Engineer: A phenylalanine juts from a strand of our target, an Actinomycetes protein of the cell envelope-related Asp23 family.

The target sequence is MSTPDDHPADLVAHAVLAVPGVLDLHGGAPGEVATYLPGRRVRGVRLLEPGCEVHVVLDWTAPLGDTTDRIRAALRPIVDAPVHVFVEDVAVSEGQHP

The starting minibinder is SKEREERIKRPFIILFQLIDQAIKDNPGIESTDIKKKMKEFKAGKISSKEMAEIVKKFVKENIDKIDETTQIQFKRTLEKLKKLQ

The two are predicted to dock like this:
């Protein structure tokens, strides 16, 4: 049984969230995409054999093509191709203030 | 309502970036009309339902020039938009 930080899905999630312009991981619609683990799940990450799917929320000012390319690059040392990146939503990182 | 209008805006932001990327990746895609329609939508001159049909037509007419992942992304985003309309 792995620790939360050691599971491949956790490594994928951490790498994706570190990419500039990525605000969050999102489970997608119509179904929820996640990696199920004992007592928890990693939202927006589905591990494949080989590769993975990641479903993200981007800052709406982030260039989609460039940002998704950077996500793929960040995941290269973690998972084999293919890496499928789906942008599920966009948001304003500072536009939520009263 | 304003809340519904804001929710509908977000899928269009995604759709418009997908269109821009497809045009950038494929010089053979005619871009003048679709860019004009997107500008008109942003100016409030085209309804969300009308703009969604314009996007669907763009994808259909250029399907052979759009990679499979981008095609799937268009489909998923259009489906989300349909549920909001």
């Amino acid at each position: 049984m792995s620790t939360p930080d050691d599971h491949p899905a956790d490594l994928v999630a951490h790498a994706v969230l570190a990419v500039p312009g990525v605000l969050d991981l999102h489970g997608g619609a119509p179904g929820e995409v996640a990696t199920y683990l004992p007592g928890r799940r990693v939202r927006g990450v589905r591990l494949l054999e080989p590769g993975c799917e990641v479903h993200v929320v981007l800052d709406w000012t982030a260039p989609l093509g460039d940002t998704t390319d950077r996500i793929r690059a960040a995941l290269r040392p973690i998972v084999d191709a293919p890496v499928h990146v789906f942008v599920e939503d966009v948001a304003v990182s500072e536009g939520q203030h009263p | 309502s304003k809340e519904r209008e804001e929710r509908i805006k977000r899928p269009f932001i995604i759709l418009f970036q997908l269109i821009d990327q497809a045009i950038k990746d494929n010089p053979g895609i005619e871009s003048t009309d679709i860019k004009k329609k997107m500008k008109e939508f942003k100016a409030g001159k085209i309804s969300s339902k009308e703009m969604a049909e314009i996007v669907k037509k763009f994808v259909k007419e250029n399907i052979d020039k759009i990679d499979e992942t981008t095609q799937i992304q268009f489909k998923r985003t259009l489906e989300k938009l349909k549920k909001l309309q």

Analyst: That is the target's F86, on the stretch from H84 to V90. Binder helix 4 lies against it, while helix 1 reaches across to target W60 and L64. All structures here are models, and every binding effect is a prediction from them.

Engineer: Each step mutates the parent, the best binder so far. On helix 4, K80 forms a salt bridge with target E88 and hydrogen-bonds to its backbone. Does K80H sacrifice binding strength?

Analyst: Yes, predicted strength drops. Histidine, shorter and mostly uncharged, keeps no stable contact.

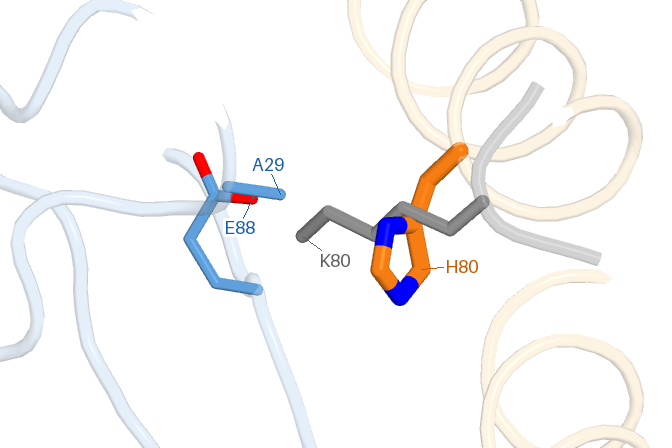
K80H near target A29 and E88, with the old side chain gray, the new one orange and target residues blue. Throughout, dashed lines are the polar contacts of just the one model drawn; the description keeps to bonds found in a majority of the models.

Engineer: T69, also on helix 4, only grazes target H84 and V85. Say what T69I does to the interaction.

Analyst: It tightens it in the model and becomes the parent. Isoleucine rests against target H84 and F86, probably giving their rings a better nonpolar partner.

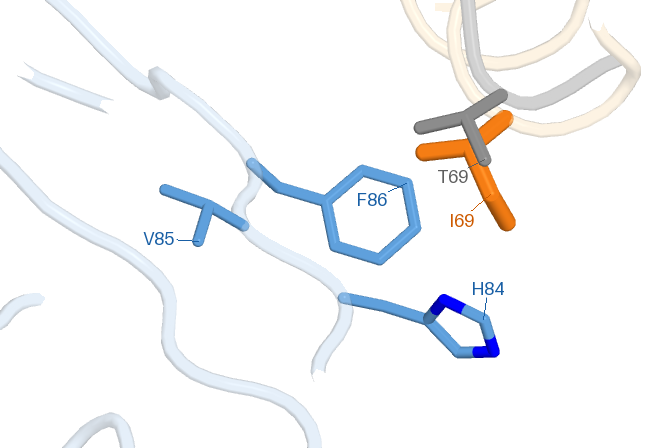
T69I with target H84, V85 and F86.

Engineer: Is K80Q, replacing that lysine paired with target E88, expected to increase affinity?

Analyst: No, a decrease is expected. Glutamine merely brushes E88 and has no charge for a salt bridge.

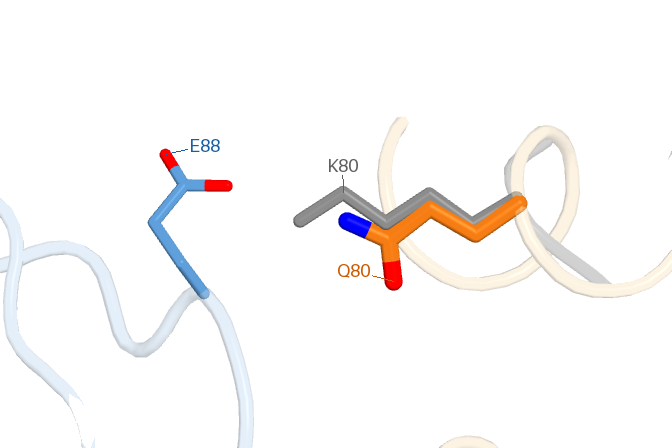
K80Q with target E88.

Engineer: Q17, on helix 1, hydrogen-bonds to the target backbone at A62 and L64. I69 covers target H84 and F86, and K80 holds E88. Does Q17E/I69M/K80N weaken binding?

Analyst: Yes, sharply, by prediction. E17 loses the backbone bonds, perhaps because glutamate cannot donate them, and M69 only skims H84. N80 hydrogen-bonds to E88 without the charge pairing. Any of these could contribute.

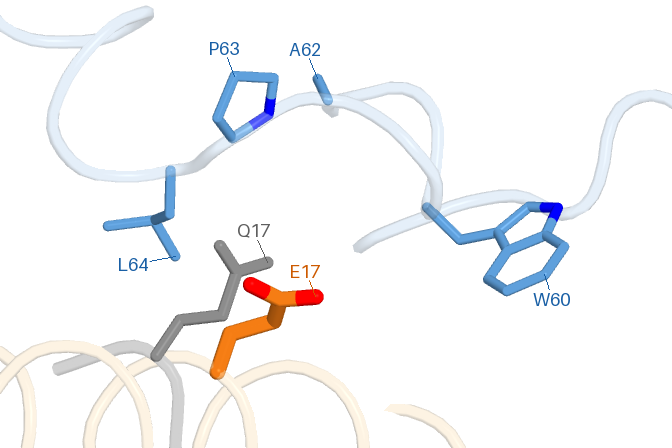
Q17E with target W60, A62, P63 and L64.

Engineer: Helix 4's Q73 lies against target F86 and V87 and bonds to the V87 backbone. Does Q73L cost strength?

Analyst: Yes, the predicted loss is large, and the binder has no reliable placement. Leucine cannot hydrogen-bond to the strand, which suggests that bond helps position the helix.

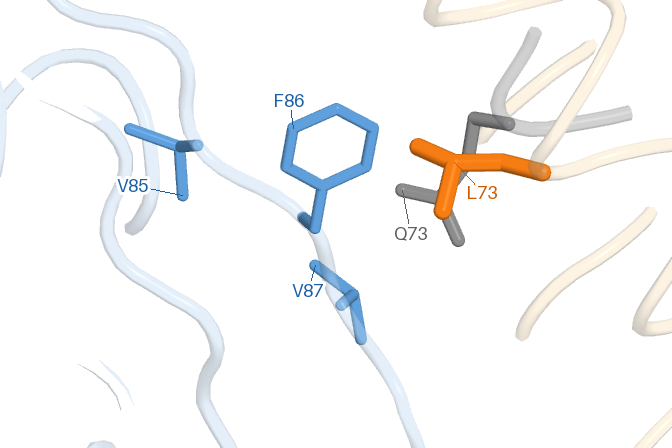
Q73L with target V85, F86 and V87.

Engineer: On helix 1, R10 pairs with target D89, I14 contacts V87, D89 and V90, and L18 meets L64. What does R10H/I14N/L18N do?

Analyst: It greatly loosens the modelled interaction, leaving the pose uncertain. Removing a charge and two hydrophobic side chains together probably strips too much from this helix.

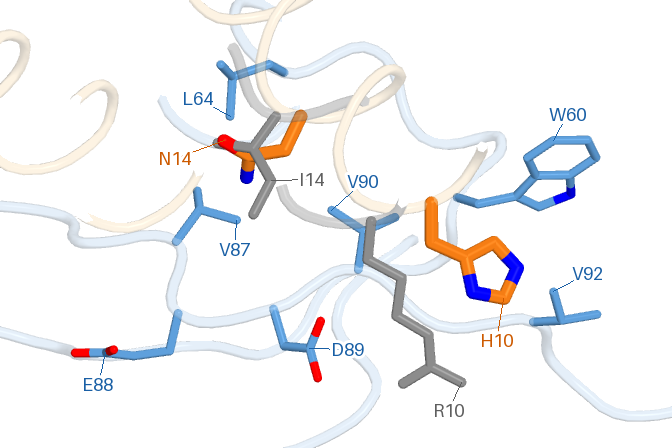
I14N and R10H with target W60, L64, V87, E88, D89, V90 and V92.

Engineer: I14, I69 and Q73 all line the target's H84 to V90 stretch, where binder R76 touches F86 and pairs with E88. Should I14Y/I69H/Q73W/R76K raise affinity?

Analyst: No, a steep fall is expected, with no trustworthy pose. The new rings may crowd the strand, and tryptophan replaces the amide at 73, but the causes can't be separated.

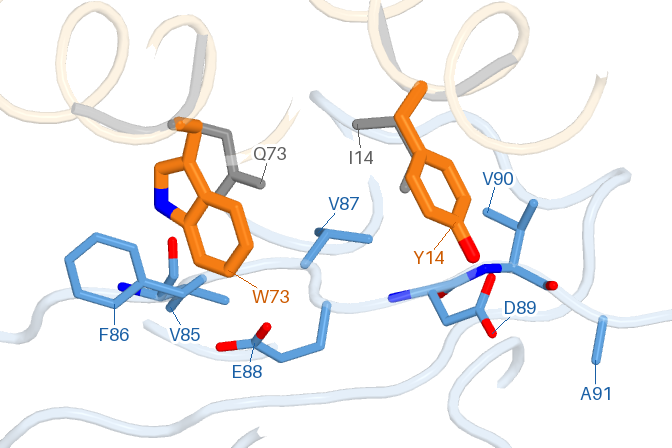
Q73W and I14Y overlaid on the parent's pose, with target V85 through A91.

Engineer: Q17 and L18 meet target L64, while I72 and Q73 meet F86. Does Q17E/L18W/I72V/Q73R weaken binding?

Analyst: Yes, severely in the prediction, and no convincing complex emerges. Both backbone-bonding glutamines go at once, a plausible cause among several.

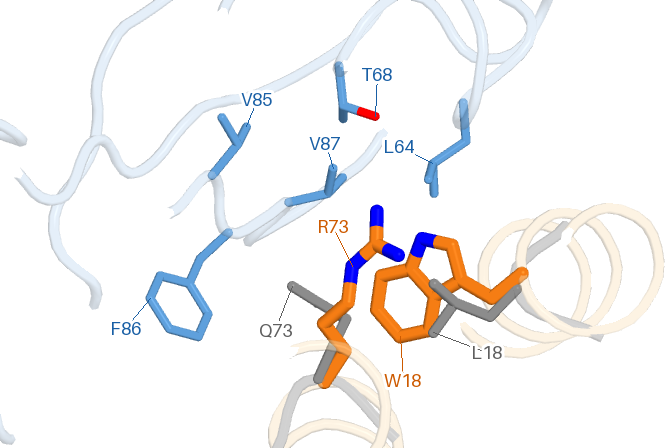
Q73R and L18W overlaid on the parent's pose, with target L64, T68, V85, F86 and V87.

Engineer: R10 and K80 pair with target D89 and E88, and L18 and I72 touch L64 and F86. Does R10S/L18I/I72L/K80R give up strength?

Analyst: Yes, predicted strength declines. S10 keeps just a hydrogen bond to D89, and R80 switches its salt bridge to D89. L72 still meets F86, but I18 hardly reaches L64, and Q17 loses its bond to A62. Helix 1 seems less well seated.

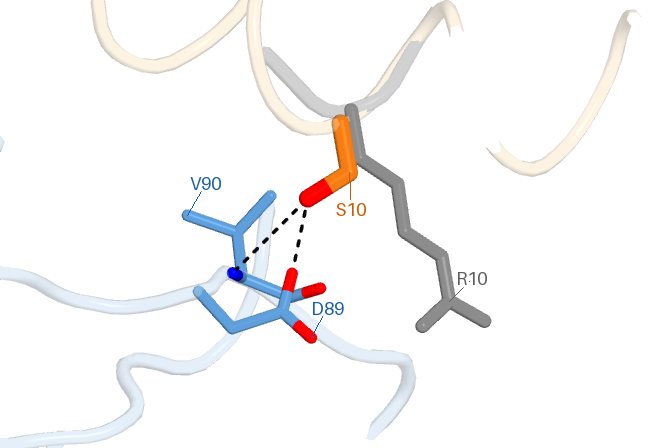
R10S with target D89 and V90.

Engineer: L18 sits on target L64, I69 on H84 and F86, and R76 on F86 and E88. Say what L18Y/I69L/R76V does.

Analyst: It loosens the computed interaction a great deal, with no dependable pose. Valine cannot keep the salt bridge, and the other two may fit poorly, though none is isolated.

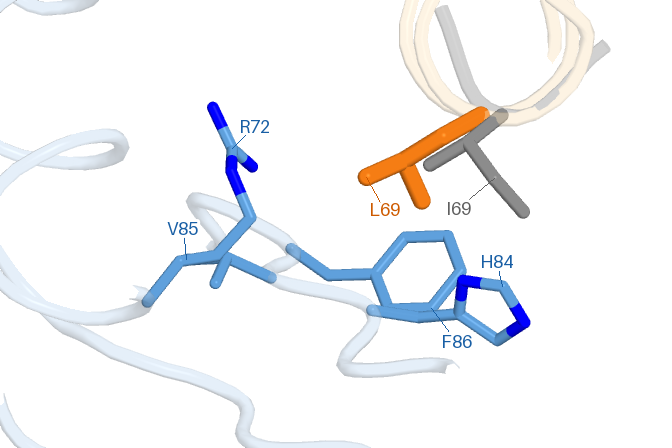
I69L overlaid on the parent's pose, with target R72, H84, V85 and F86.

Engineer: Q21, on helix 1, rests against target G65. Is Q21L expected to increase affinity?

Analyst: Yes, an increase is expected, and it carries forward. Leucine touches the same glycine, so the contacts don't explain the gain. Its preference for helices might contribute.

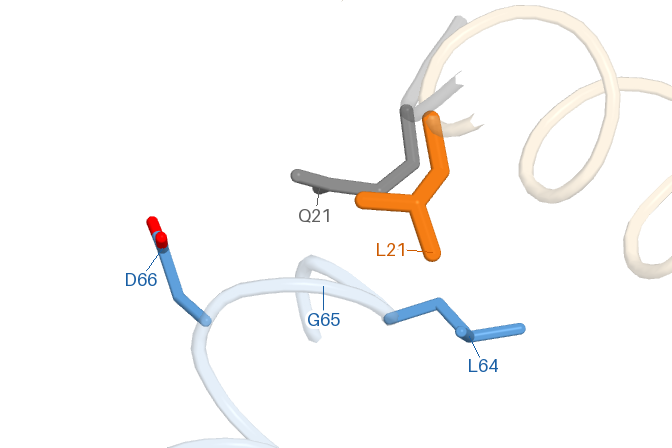
Q21L with target L64, G65 and D66.

Engineer: Also on helix 1, R7 and P11 have no lasting target contact, and K24 just brushes target D66. Does R7E/P11I/K24R weaken binding?

Analyst: No, it strengthens predicted binding, and all three join the parent. R24 lies on target G65 and forms salt bridges with D66 and D69, which suit its broad charged tip. Binder Q73 gains a backbone bond to V85, while R10 loses one to V90. E7 and I11 stay off the target, but removing proline may steady the helix, so R24 can't take sole credit.

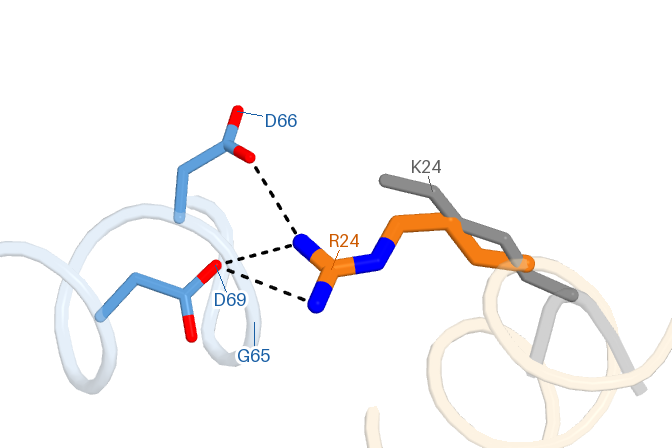
K24R with target G65, D66 and D69.

Engineer: Helix 1's I13 touches target V90, Q73 bonds to the V85 and V87 backbone, and R76 pairs with E88. Does I13V/Q73Y/R76I sacrifice strength?

Analyst: Yes, heavily, in a prediction that finds no settled pose. Losing the amide at 73 and the charge at 76 are the likeliest reasons.

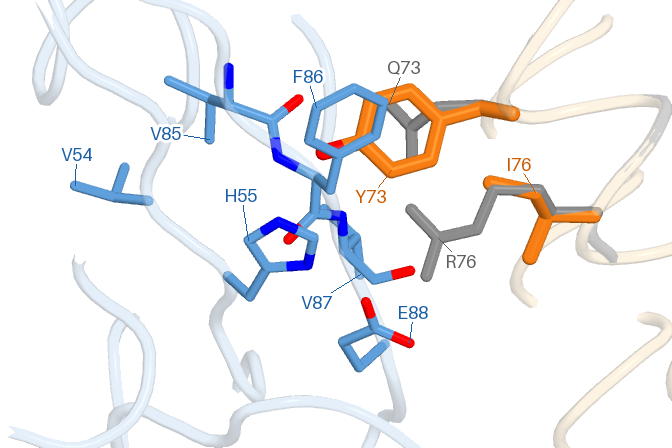
Q73Y and R76I overlaid on the parent's pose, with target V54, H55 and V85 through E88.

Engineer: I72, on helix 4, leans on target F86. What does I72W do to the interaction?

Analyst: The modelled interaction is far looser. Tryptophan touches both H84 and F86, so lost contacts don't account for it. Its bulk may disturb how the helix sits.

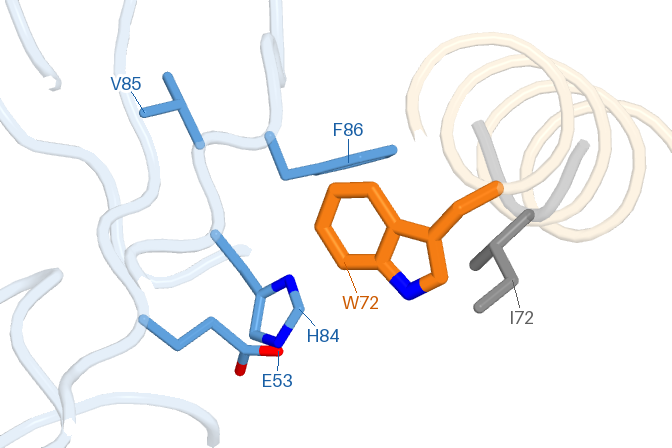
I72W with target E53, H84, V85 and F86.

Engineer: K80 still holds target E88 by side chain and backbone. Should K80Y increase affinity?

Analyst: No, expect a decrease. Tyrosine finds no stable partner, binder R10 stops packing against D89, and Q73 loses its V85 bond. As with histidine and glutamine, the missing charge probably matters.

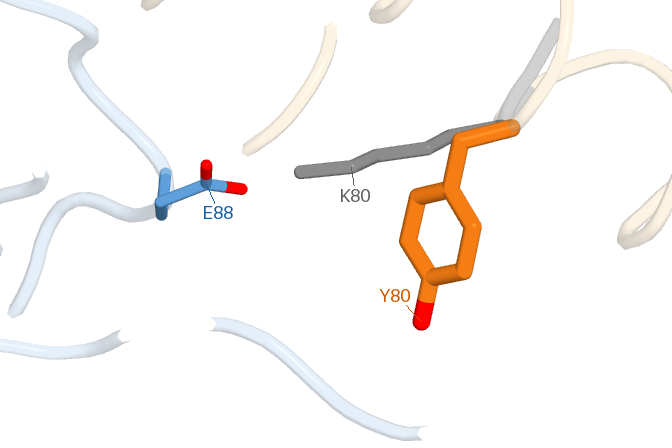
K80Y with target E88.

Engineer: R10 and R76 pair with target D89 and E88, Q17 bonds to the A62 and L64 backbone, and L18 touches L64. Does R10K/Q17M/L18M/R76A weaken binding?

Analyst: Yes, the prediction is weaker. K10 keeps the salt bridge and bonds to the V90 backbone, but M17 only packs against L64 and V87, while M18 and A76 lose touch. Binder R24 lets go of G65 and D66, and E7 comes near the like-charged D89. The polar losses likely outweigh the new contacts.

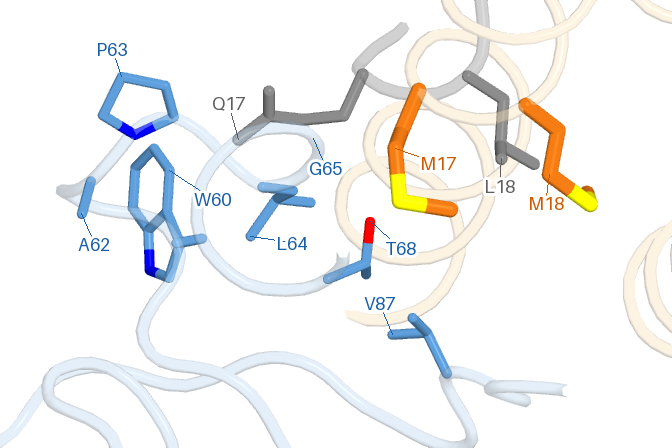
Q17M and L18M with target W60, A62 through G65, T68 and V87.

Engineer: I13 contacts target V90, while T32 and D33 on helix 2 and T77 on helix 4 have no regular partner. Does I13V/T32K/D33E/T77K cost strength?

Analyst: No, predicted strength improves, making this the parent. V13 keeps V90, and K32 and E33 stay clear of the target. K77 forms a salt bridge with E88 and bonds to the V87 and E88 backbone, while K80 releases E88. Position 77 may be the better place for that lysine, though no variant tests it alone.

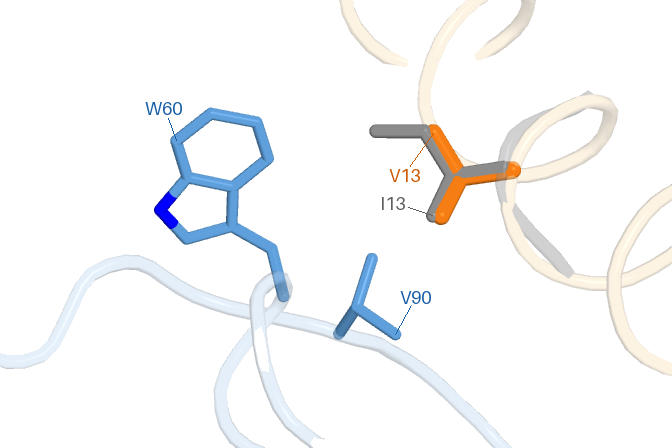
I13V with target W60 and V90.

Engineer: Q73 lies on target F86 and bonds to the backbone on either side. Say what Q73V does.

Analyst: It loosens the predicted interaction drastically. Valine scarcely reaches F86 and V87 and, like leucine, apparently lacks the hydrogen bonding needed here.

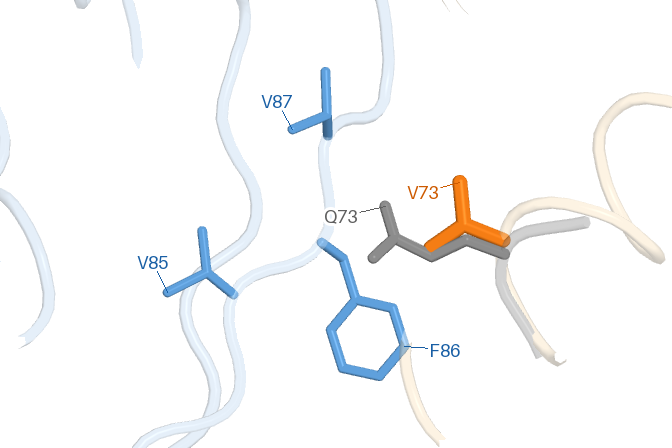
Q73V with target V85, F86 and V87.

Engineer: Which design comes out best?

Analyst: The one carrying R7E/P11I/I13V/Q21L/K24R/T32K/D33E/T69I/T77K. It is predicted to bind far better than the start, with a confidently modelled interface.

Its sequence is SKEREEEIKRIFVILFQLIDLAIRDNPGIESKEIKKKMKEFKAGKISSKEMAEIVKKFVKENIDKIDEITQIQFKRKLEKLKKLQ

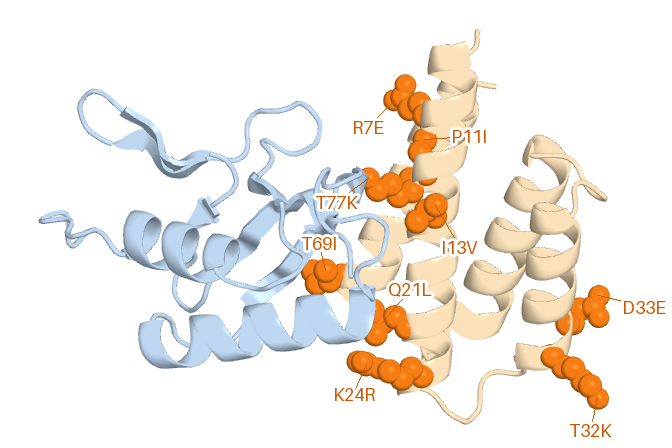
The final complex, with the target pale blue, the binder pale orange and side chains that differ from the start as orange spheres.

Engineer: So what does this target want from a binder?

Analyst: The predictions favor glutamines that hydrogen-bond to its backbone: binder Q73 at V85 and V87 and, on less direct evidence, Q17 at A62 and L64. They favor positive side chains facing its acids, with R10 at D89, R24 at D66 and D69, and a lysine at E88, from position 77 in the best design. Aliphatic residues supply the packing: I69 on H84 and F86, V13 and I14 around V90, L18 on L64, and leucine at 21. They disfavor replacing Q73, putting tryptophan at 72, and neutralizing whichever lysine holds E88.